# Designing an antibody against a bacterial sulfur carrier

The target is the bacterial molybdopterin synthase sulfur carrier subunit, which delivers sulfur during molybdenum cofactor synthesis.

Target sequence: MNNTVTLRYFAQLAEQRGCHTEQVELHPGQRAEELYRQLQQRYRFSLDQEILRPAVNGVYTTWDQELQAGDEIAFIPPVAGG

The binder is an antibody Fv, starting from: VH: QVQLQESGPGLVKPSETLSLTCTVSGGSISNPNADWGWIRQPPGKGLEWIGSINASRTTRYNPSLKSRVTISVDTSKNQFSLKMNSMTAADTAVYYCARYELKIYFDPDKVTIEQGEYWGQGTLVTVSS VL: QSALTQPPSVSGAPGQRVAISCTGSSALIGPGNYVHWYQQLPRTAPKLLIYGNSNRASGVPDRFSGSQSGTSASLVITGLQPEDEADYFCQSSEIKIAYVVFGTGTKVTVL

Here is the predicted structure of the unmutated complex.
Amino acid sequence: MNNTVTLRYFAQLAEQRGCHTEQVELHPGQRAEELYRQLQQRYRFSLDQEILRPAVNGVYTTWDQELQAGDEIAFIPPVAGG
Amino acid sequence: QVQLQESGPGLVKPSETLSLTCTVSGGSISNPNADWGWIRQPPGKGLEWIGSINASRTTRYNPSLKSRVTISVDTSKNQFSLKMNSMTAADTAVYYCARYELKIYFDPDKVTIEQGEYWGQGTLVTVSS
Amino acid sequence: QSALTQPPSVSGAPGQRVAISCTGSSALIGPGNYVHWYQQLPRTAPKLLIYGNSNRASGVPDRFSGSQSGTSASLVITGLQPEDEADYFCQSSEIKIAYVVFGTGTKVTVL
């Protein structure tokens, strides 16, 4: 059973991580906020969650979104218009 | 094709409250990848962002205006609105509503973002006695 | 209050190249804090031209290009045409609270 999500790194996060995509283990009930904090601490991402927006499977969501195995998740910095 | 139309008074007295409404057609105010914003431009001057609201009803405001601005959504009318208290002559401007749309593509080796936007034609609001 | 500074005006003859700078603090321009560009034709609403430093919005000709380096961004117009006569604004977001800041604006005149 594959309990992983696919990280899709964009912009500075891709630069800081050194890749555009990776599989990451999903913990039971893990939310987008918890996953980002884990990755930020591990890879020393410079962007705080307050300026990012999570997107799951190409759709903006909220930080309390519970993730599912097989989800593709990205963290999007401010776009035009905020 | 999405269209935006501002409506509201063209003249507001000093110290009173401005109320503007933006009516959205050709698309849903509830689109999760769309943000809805208000921007103003004093005659002959630059653009000033007022604030925005997203599908989750999260608002963001220009810090210099935050104490007197409220942006809200009425999904039953497919509209979003601006309320600005305590108007002064310095608030005379063309007020625009705008929709920011985001398309996110997960290609095999990268994330690609396409951004589109739509603006209303603007409405002049004059603050005068 | 944070500002994005642009030259008040630039000009060029048809077919020439013009460049518009946009400078700001590291809170406004830098890694992960992208610059966007708007074109505003006379008596019209602004139109998104470039987003994410260098991506052209739909329908924007390839003679428009954007770039970012350090705390500066640049919009370049090559093959300048009479219809490019407009005001141009850069835009970014302040990184702590993600509020939107527009640049001071640049009038492009086609001679």

The site spans a strand and loop around R8 and F10, the stretch from E50 to Y60, and the C-terminal tail from P77 to G82. Antibody residues carry H: or L: for the heavy or light chain and are numbered sequentially along each; target residues have no prefix. Nothing here is measured: every structure and outcome is a computed prediction. Each mutant is compared with the incumbent, the best design so far.

## The rim and the third CDR loops

What does H:S52->K do at a CDR-H2 position with no steady target contact? It brings a large predicted loss, and the mutant cannot be docked with confidence. A long, positive side chain may be unwelcome near R53.

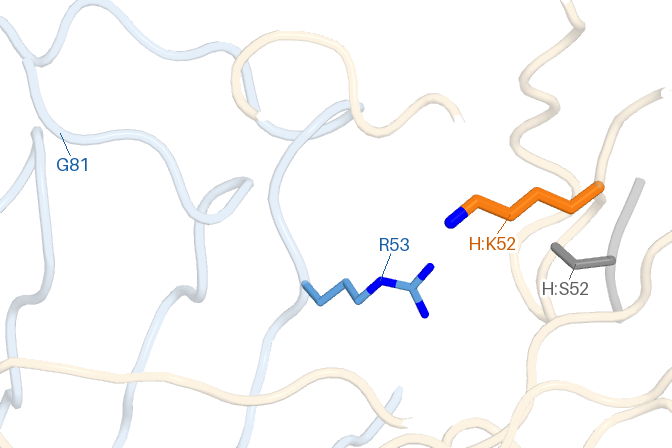
H:S52->K near R53 and G81, with the old side chain gray, the new one orange and target residues blue. Here and below, any dashes link polar atoms that lie close in one sampled model; a bond that most other predictions lack is treated as absent in the text.

L:K96 only grazes E50 and I51, so how does L:K96->L fare? The result is a predicted loss, with no reliable pose. The lysine's charge may complement E50 even without close contact.

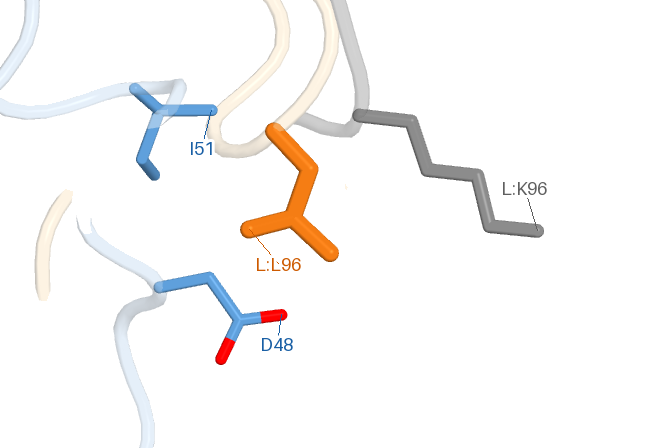
L:K96->L with D48 and I51.

H:P108 brushes R8 and T21, while H:V111 rests on R8 and F10. What follows from H:P108->I with H:V111->T? The prediction hardly moves. The backbone of H:I108 hydrogen-bonds to R8, while H:T111 only skims R8 and Y9, so a new bond may offset lost packing.

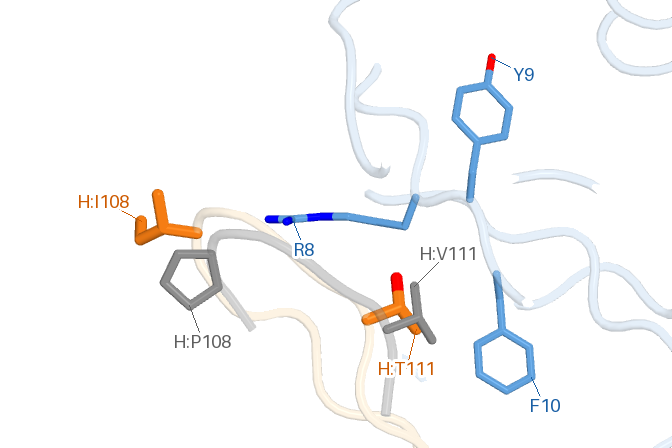
H:V111->T and H:P108->I with R8, Y9 and F10.

H:L102 lies against Y60 and V79, and L:I95 against I51. What happens with H:L102->D and L:I95->W? A large loss is predicted, and the binding mode becomes uncertain. Either a charge among hydrophobic neighbors or an oversized ring could be responsible.

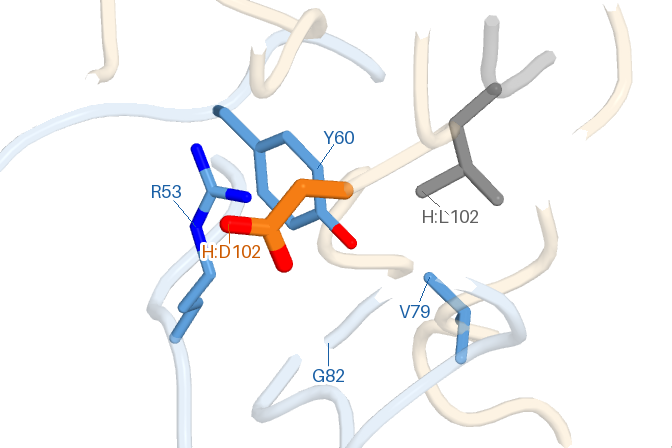
H:L102->D with R53, Y60, V79 and G82.

## Around F10 and the tail

L:Y34 contacts F10 and A11, and L:S93 contacts P78. How does the site take L:Y34->F with L:S93->V? This is a predicted gain, and the mutant becomes the incumbent. L:F34 adds V79 to its partners, L:V93 spans P78, V79 and A80, and L:H36 bonds to the V79 backbone, although some heavy-chain packing disappears. Both substitutions remove a hydroxyl beside nonpolar residues, which plausibly helps, but their effects cannot be separated.

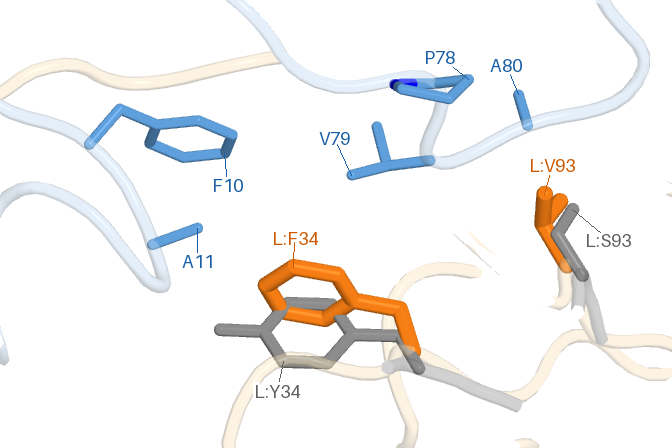
L:Y34->F and L:S93->V with F10, A11, P78, V79 and A80.

What comes of H:Y100->F with L:G32->V, where the tyrosine sits on G81 and the glycine just reaches E15? The two designs come out about level. H:F100 still covers G81, suggesting the hydroxyl is dispensable. L:V32 meets Q12 and L47, while other contacts shift without net benefit.

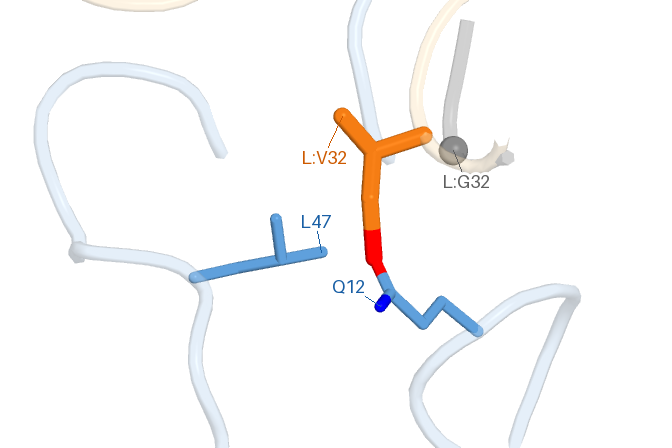
L:G32->V with Q12 and L47.

## CDR-H2 and the loop tips

H:R60 hydrogen-bonds to the backbone of E50, and H:D107 uses its own backbone to bond to R8. What is the effect of H:R60->H with H:D107->G? The pair yields a predicted gain and is carried forward. H:H60 only brushes E50 and I51, but H:G107 keeps the R8 bond, which needs no side chain. H:I104 picks up I76 and CDR-L1 engages Q12 and E15, while CDR-H1 lets go of G58 to Y60. Glycine may help the loop settle, though neither substitution is tested alone.

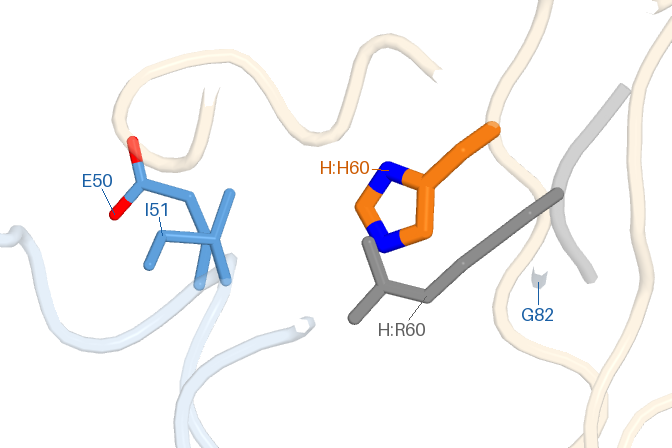
H:R60->H with E50, I51 and G82.

H:R57 has no lasting contact with the target, so what does H:R57->G do? Essentially no change is predicted. The glycine makes no steady contact either, consistent with a position outside the interface.

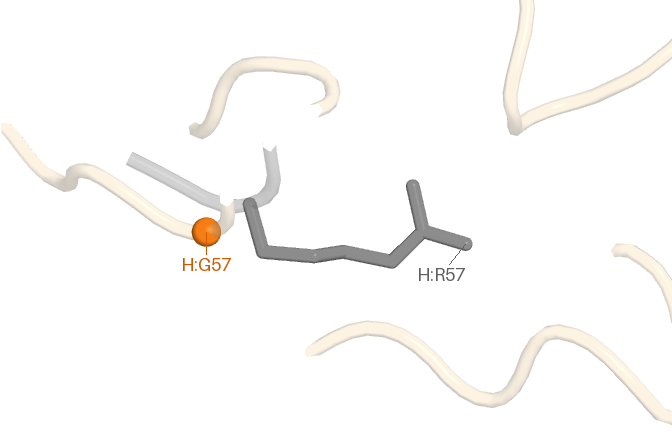
H:R57->G, with no target residue close enough to draw.

H:P108 still grazes R8, and L:I95 now leans on L47 and P78. How do H:P108->F and L:I95->V fare together? They produce a large predicted loss, leaving no dependable pose. The earlier isoleucine mutant suggests proline is not essential, so the ring's bulk or the shorter reach of L:V95 may be the problem.

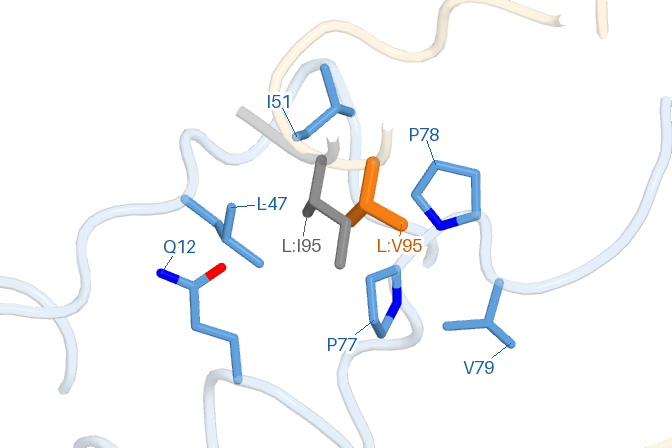
L:I95->V with L47, I51 and P78.

## From Y60 to the tail

What does H:I104->W do where isoleucine nestles against Y60 and I76? The predicted loss is large. Tryptophan keeps both partners and adds A55 and G58, but H:F106 loses N57, G58 and A74. The bigger ring appears to gain its contacts by displacing a well-seated neighbor.

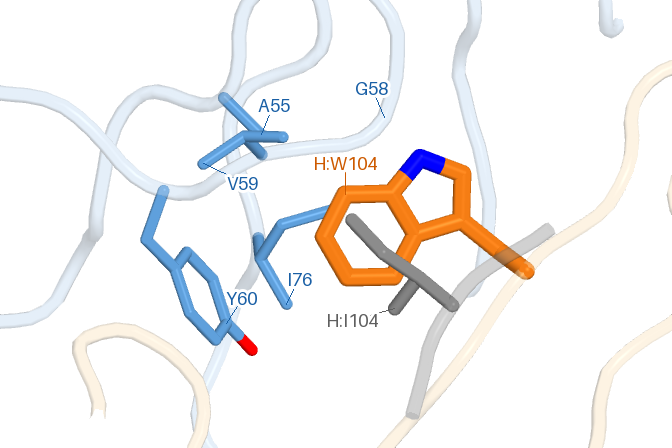
H:I104->W with A55, G58, Y60 and I76.

L:V93 covers P78, V79 and A80. What follows from L:V93->L? One extra carbon brings a large predicted loss. Leucine retains P78 and V79 but misses A80, and contacts with I76, H20 and Q12 vanish elsewhere. Its longer shape probably nudges the tail out of position.

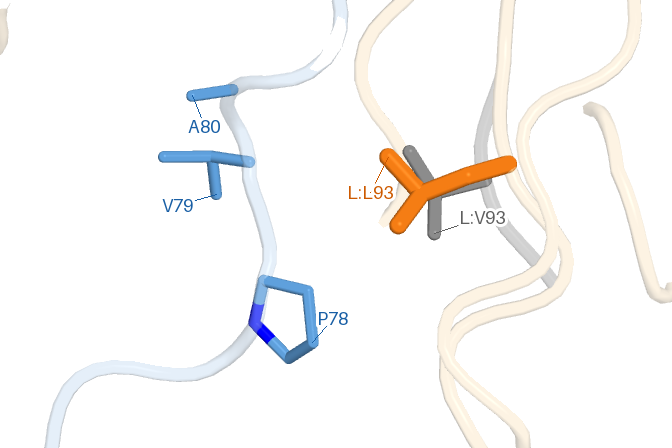
L:V93->L with P78, V79 and A80.

In the incumbent, H:L102 bonds to Y60 through its backbone. How does H:L102->Y turn out? A predicted gain makes this mutant the new incumbent. The ring packs against Y60 and V79, and the tyrosine hydrogen-bonds to the G81 backbone. CDR-H1 regains G58 to Y60, though a few light-chain contacts go. Tyrosine seems to suit a spot that offers both nonpolar surface and exposed backbone.

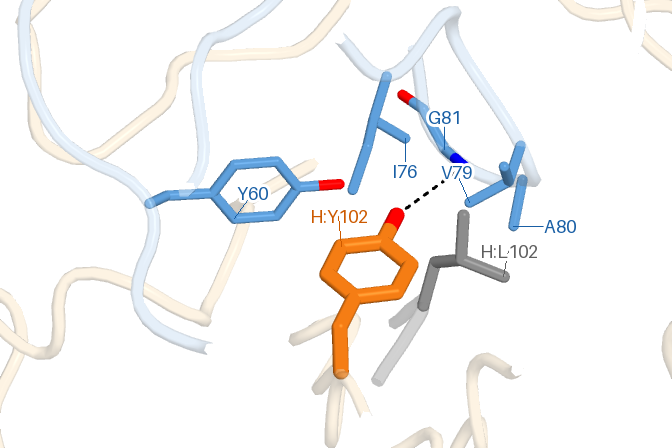
H:L102->Y with Y60, V79 and G81.

## The R8 patch and both flanks of the tail

H:D109 lightly touches R8 and H20, and H:V111 sits on R8 and F10. What comes of H:D109->L with H:V111->D? Together they give a large predicted loss. H:D111 keeps its packing and forms a salt bridge with R8, but H:L109 has no steady partner and the H:G107 bond to R8 disappears. Moving the charge next to F10 may cost more than the bridge repays, or the loop may need H:D109.

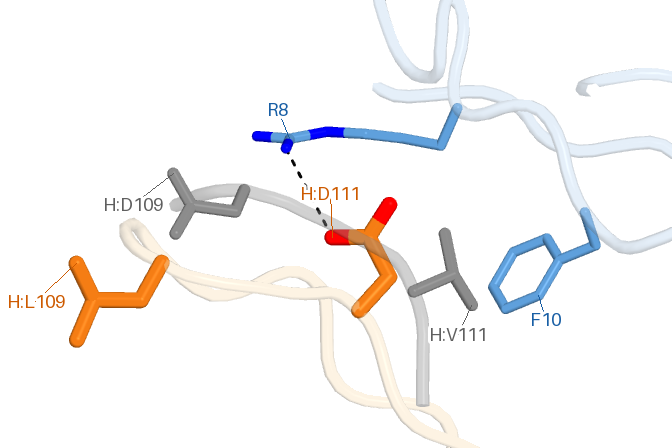
H:V111->D and H:D109->L with R8 and F10.

H:S52 now bonds to the G81 backbone, while H:F106 lies across R8, N57, G58, E72 and A74. What about H:S52->D with H:F106->Y? The outcome is a predicted loss. H:D52 bonds to the G82 backbone instead, and H:Y106 keeps its packing while adding bonds to the A55 and G58 backbones. The contacts do not explain the decline, though burying polar groups may carry a cost.

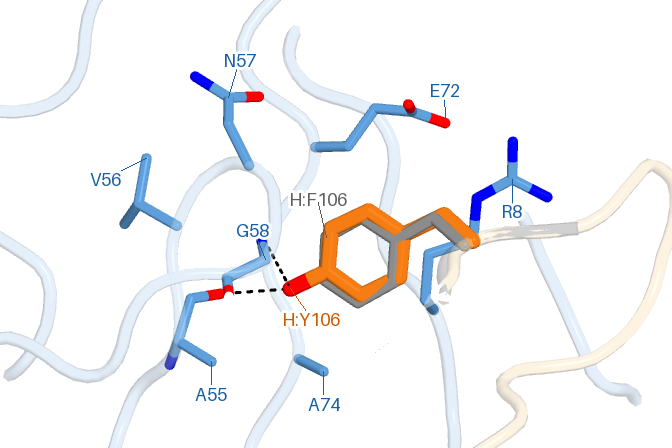
H:F106->Y with R8, A55, N57, G58, E72 and A74.

H:A55 has no stable target partner, and H:Y100 rests on G81. How does H:A55->M with H:Y100->L compare? A large loss is predicted. The methionine finds no partner, the leucine shifts to A80, and H:S52 and L:Q91 lose their bonds to the tail. Since phenylalanine was tolerated earlier, a flat ring may be what supports G81, although the methionine could contribute to the loss.

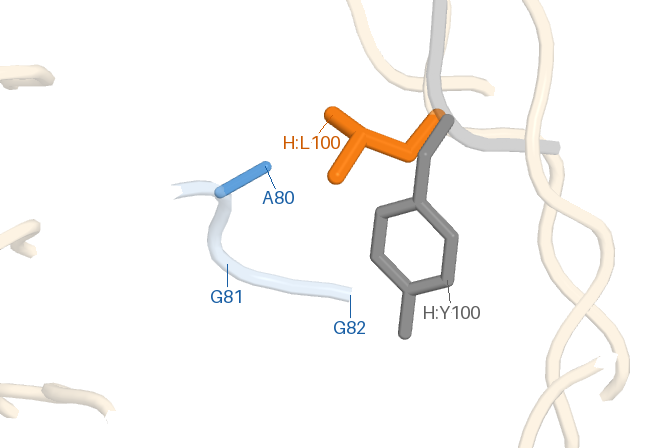
H:Y100->L with A80, G81 and G82.

What does H:H60->T do, with the histidine just grazing E50 and G82? There is neither a clear predicted gain nor a loss. Threonine skims G81 and G82, so this position seems to depend little on histidine itself.

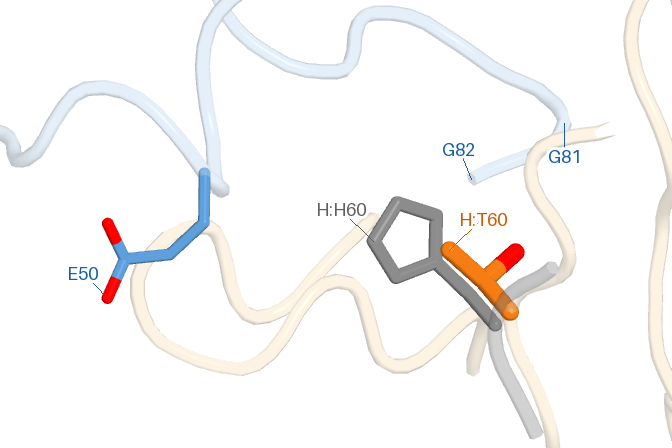
H:H60->T with E50, G81 and G82.

H:I113 contacts F10 and I76, and L:V93 contacts P78 and A80. What results from H:I113->M with L:V93->W? This mutant shows a large predicted loss. Methionine keeps both partners and adds V79, whereas tryptophan holds only P78. The earlier leucine result points to crowding at L:93, without ruling out a cost from H:M113.

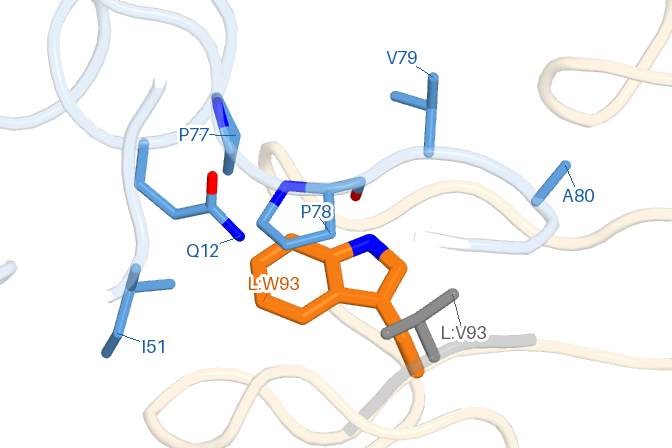
L:V93->W with P78, V79 and A80.

## What the target wants

The best design combines L:Y34->F, L:S93->V, H:R60->H, H:D107->G and H:L102->Y, for a large predicted gain over the start and a confidently modelled interface.

Its sequence is: VH: QVQLQESGPGLVKPSETLSLTCTVSGGSISNPNADWGWIRQPPGKGLEWIGSINASRTTHYNPSLKSRVTISVDTSKNQFSLKMNSMTAADTAVYYCARYEYKIYFGPDKVTIEQGEYWGQGTLVTVSS VL: QSALTQPPSVSGAPGQRVAISCTGSSALIGPGNFVHWYQQLPRTAPKLLIYGNSNRASGVPDRFSGSQSGTSASLVITGLQPEDEADYFCQSVEIKIAYVVFGTGTKVTVL

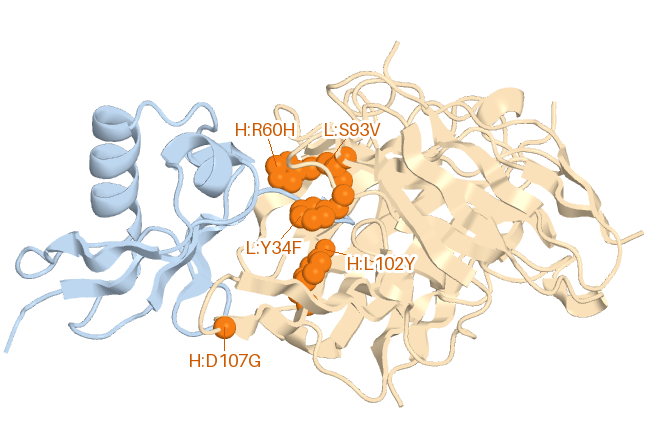
The whole final complex, with the target pale blue, the binder pale orange and side chains that differ from the start as orange spheres.

The predictions favor a close grip on the tail: tyrosine at H:102 against Y60, V79 and G81, an aromatic ring at H:100 over G81, and compact valine at L:93 beside P78 and A80. Polar H:S52, L:H36 and L:Q91 bond to the tail's exposed backbone.

Around R8, F10 and I76, they favor nonpolar packing from H:I104, H:F106, H:V111, H:I113 and L:F34, with H:G107 supplying a backbone bond. H:D35 pairs with R53 and H:N33 bonds to the G58 and Y60 backbones, though neither is varied here. H:57 and H:60 appear tolerant.

The predictions argue against extra bulk at H:104 or L:93, lysine at H:52, and replacing L:K96 with leucine. Less certainly, because those substitutions come in pairs, they disfavor aspartate at H:52, H:102 or H:111 and changes to L:I95. A new salt bridge or hydrogen bond is no assurance of a predicted gain; the fit of the neighboring residues has to survive as well.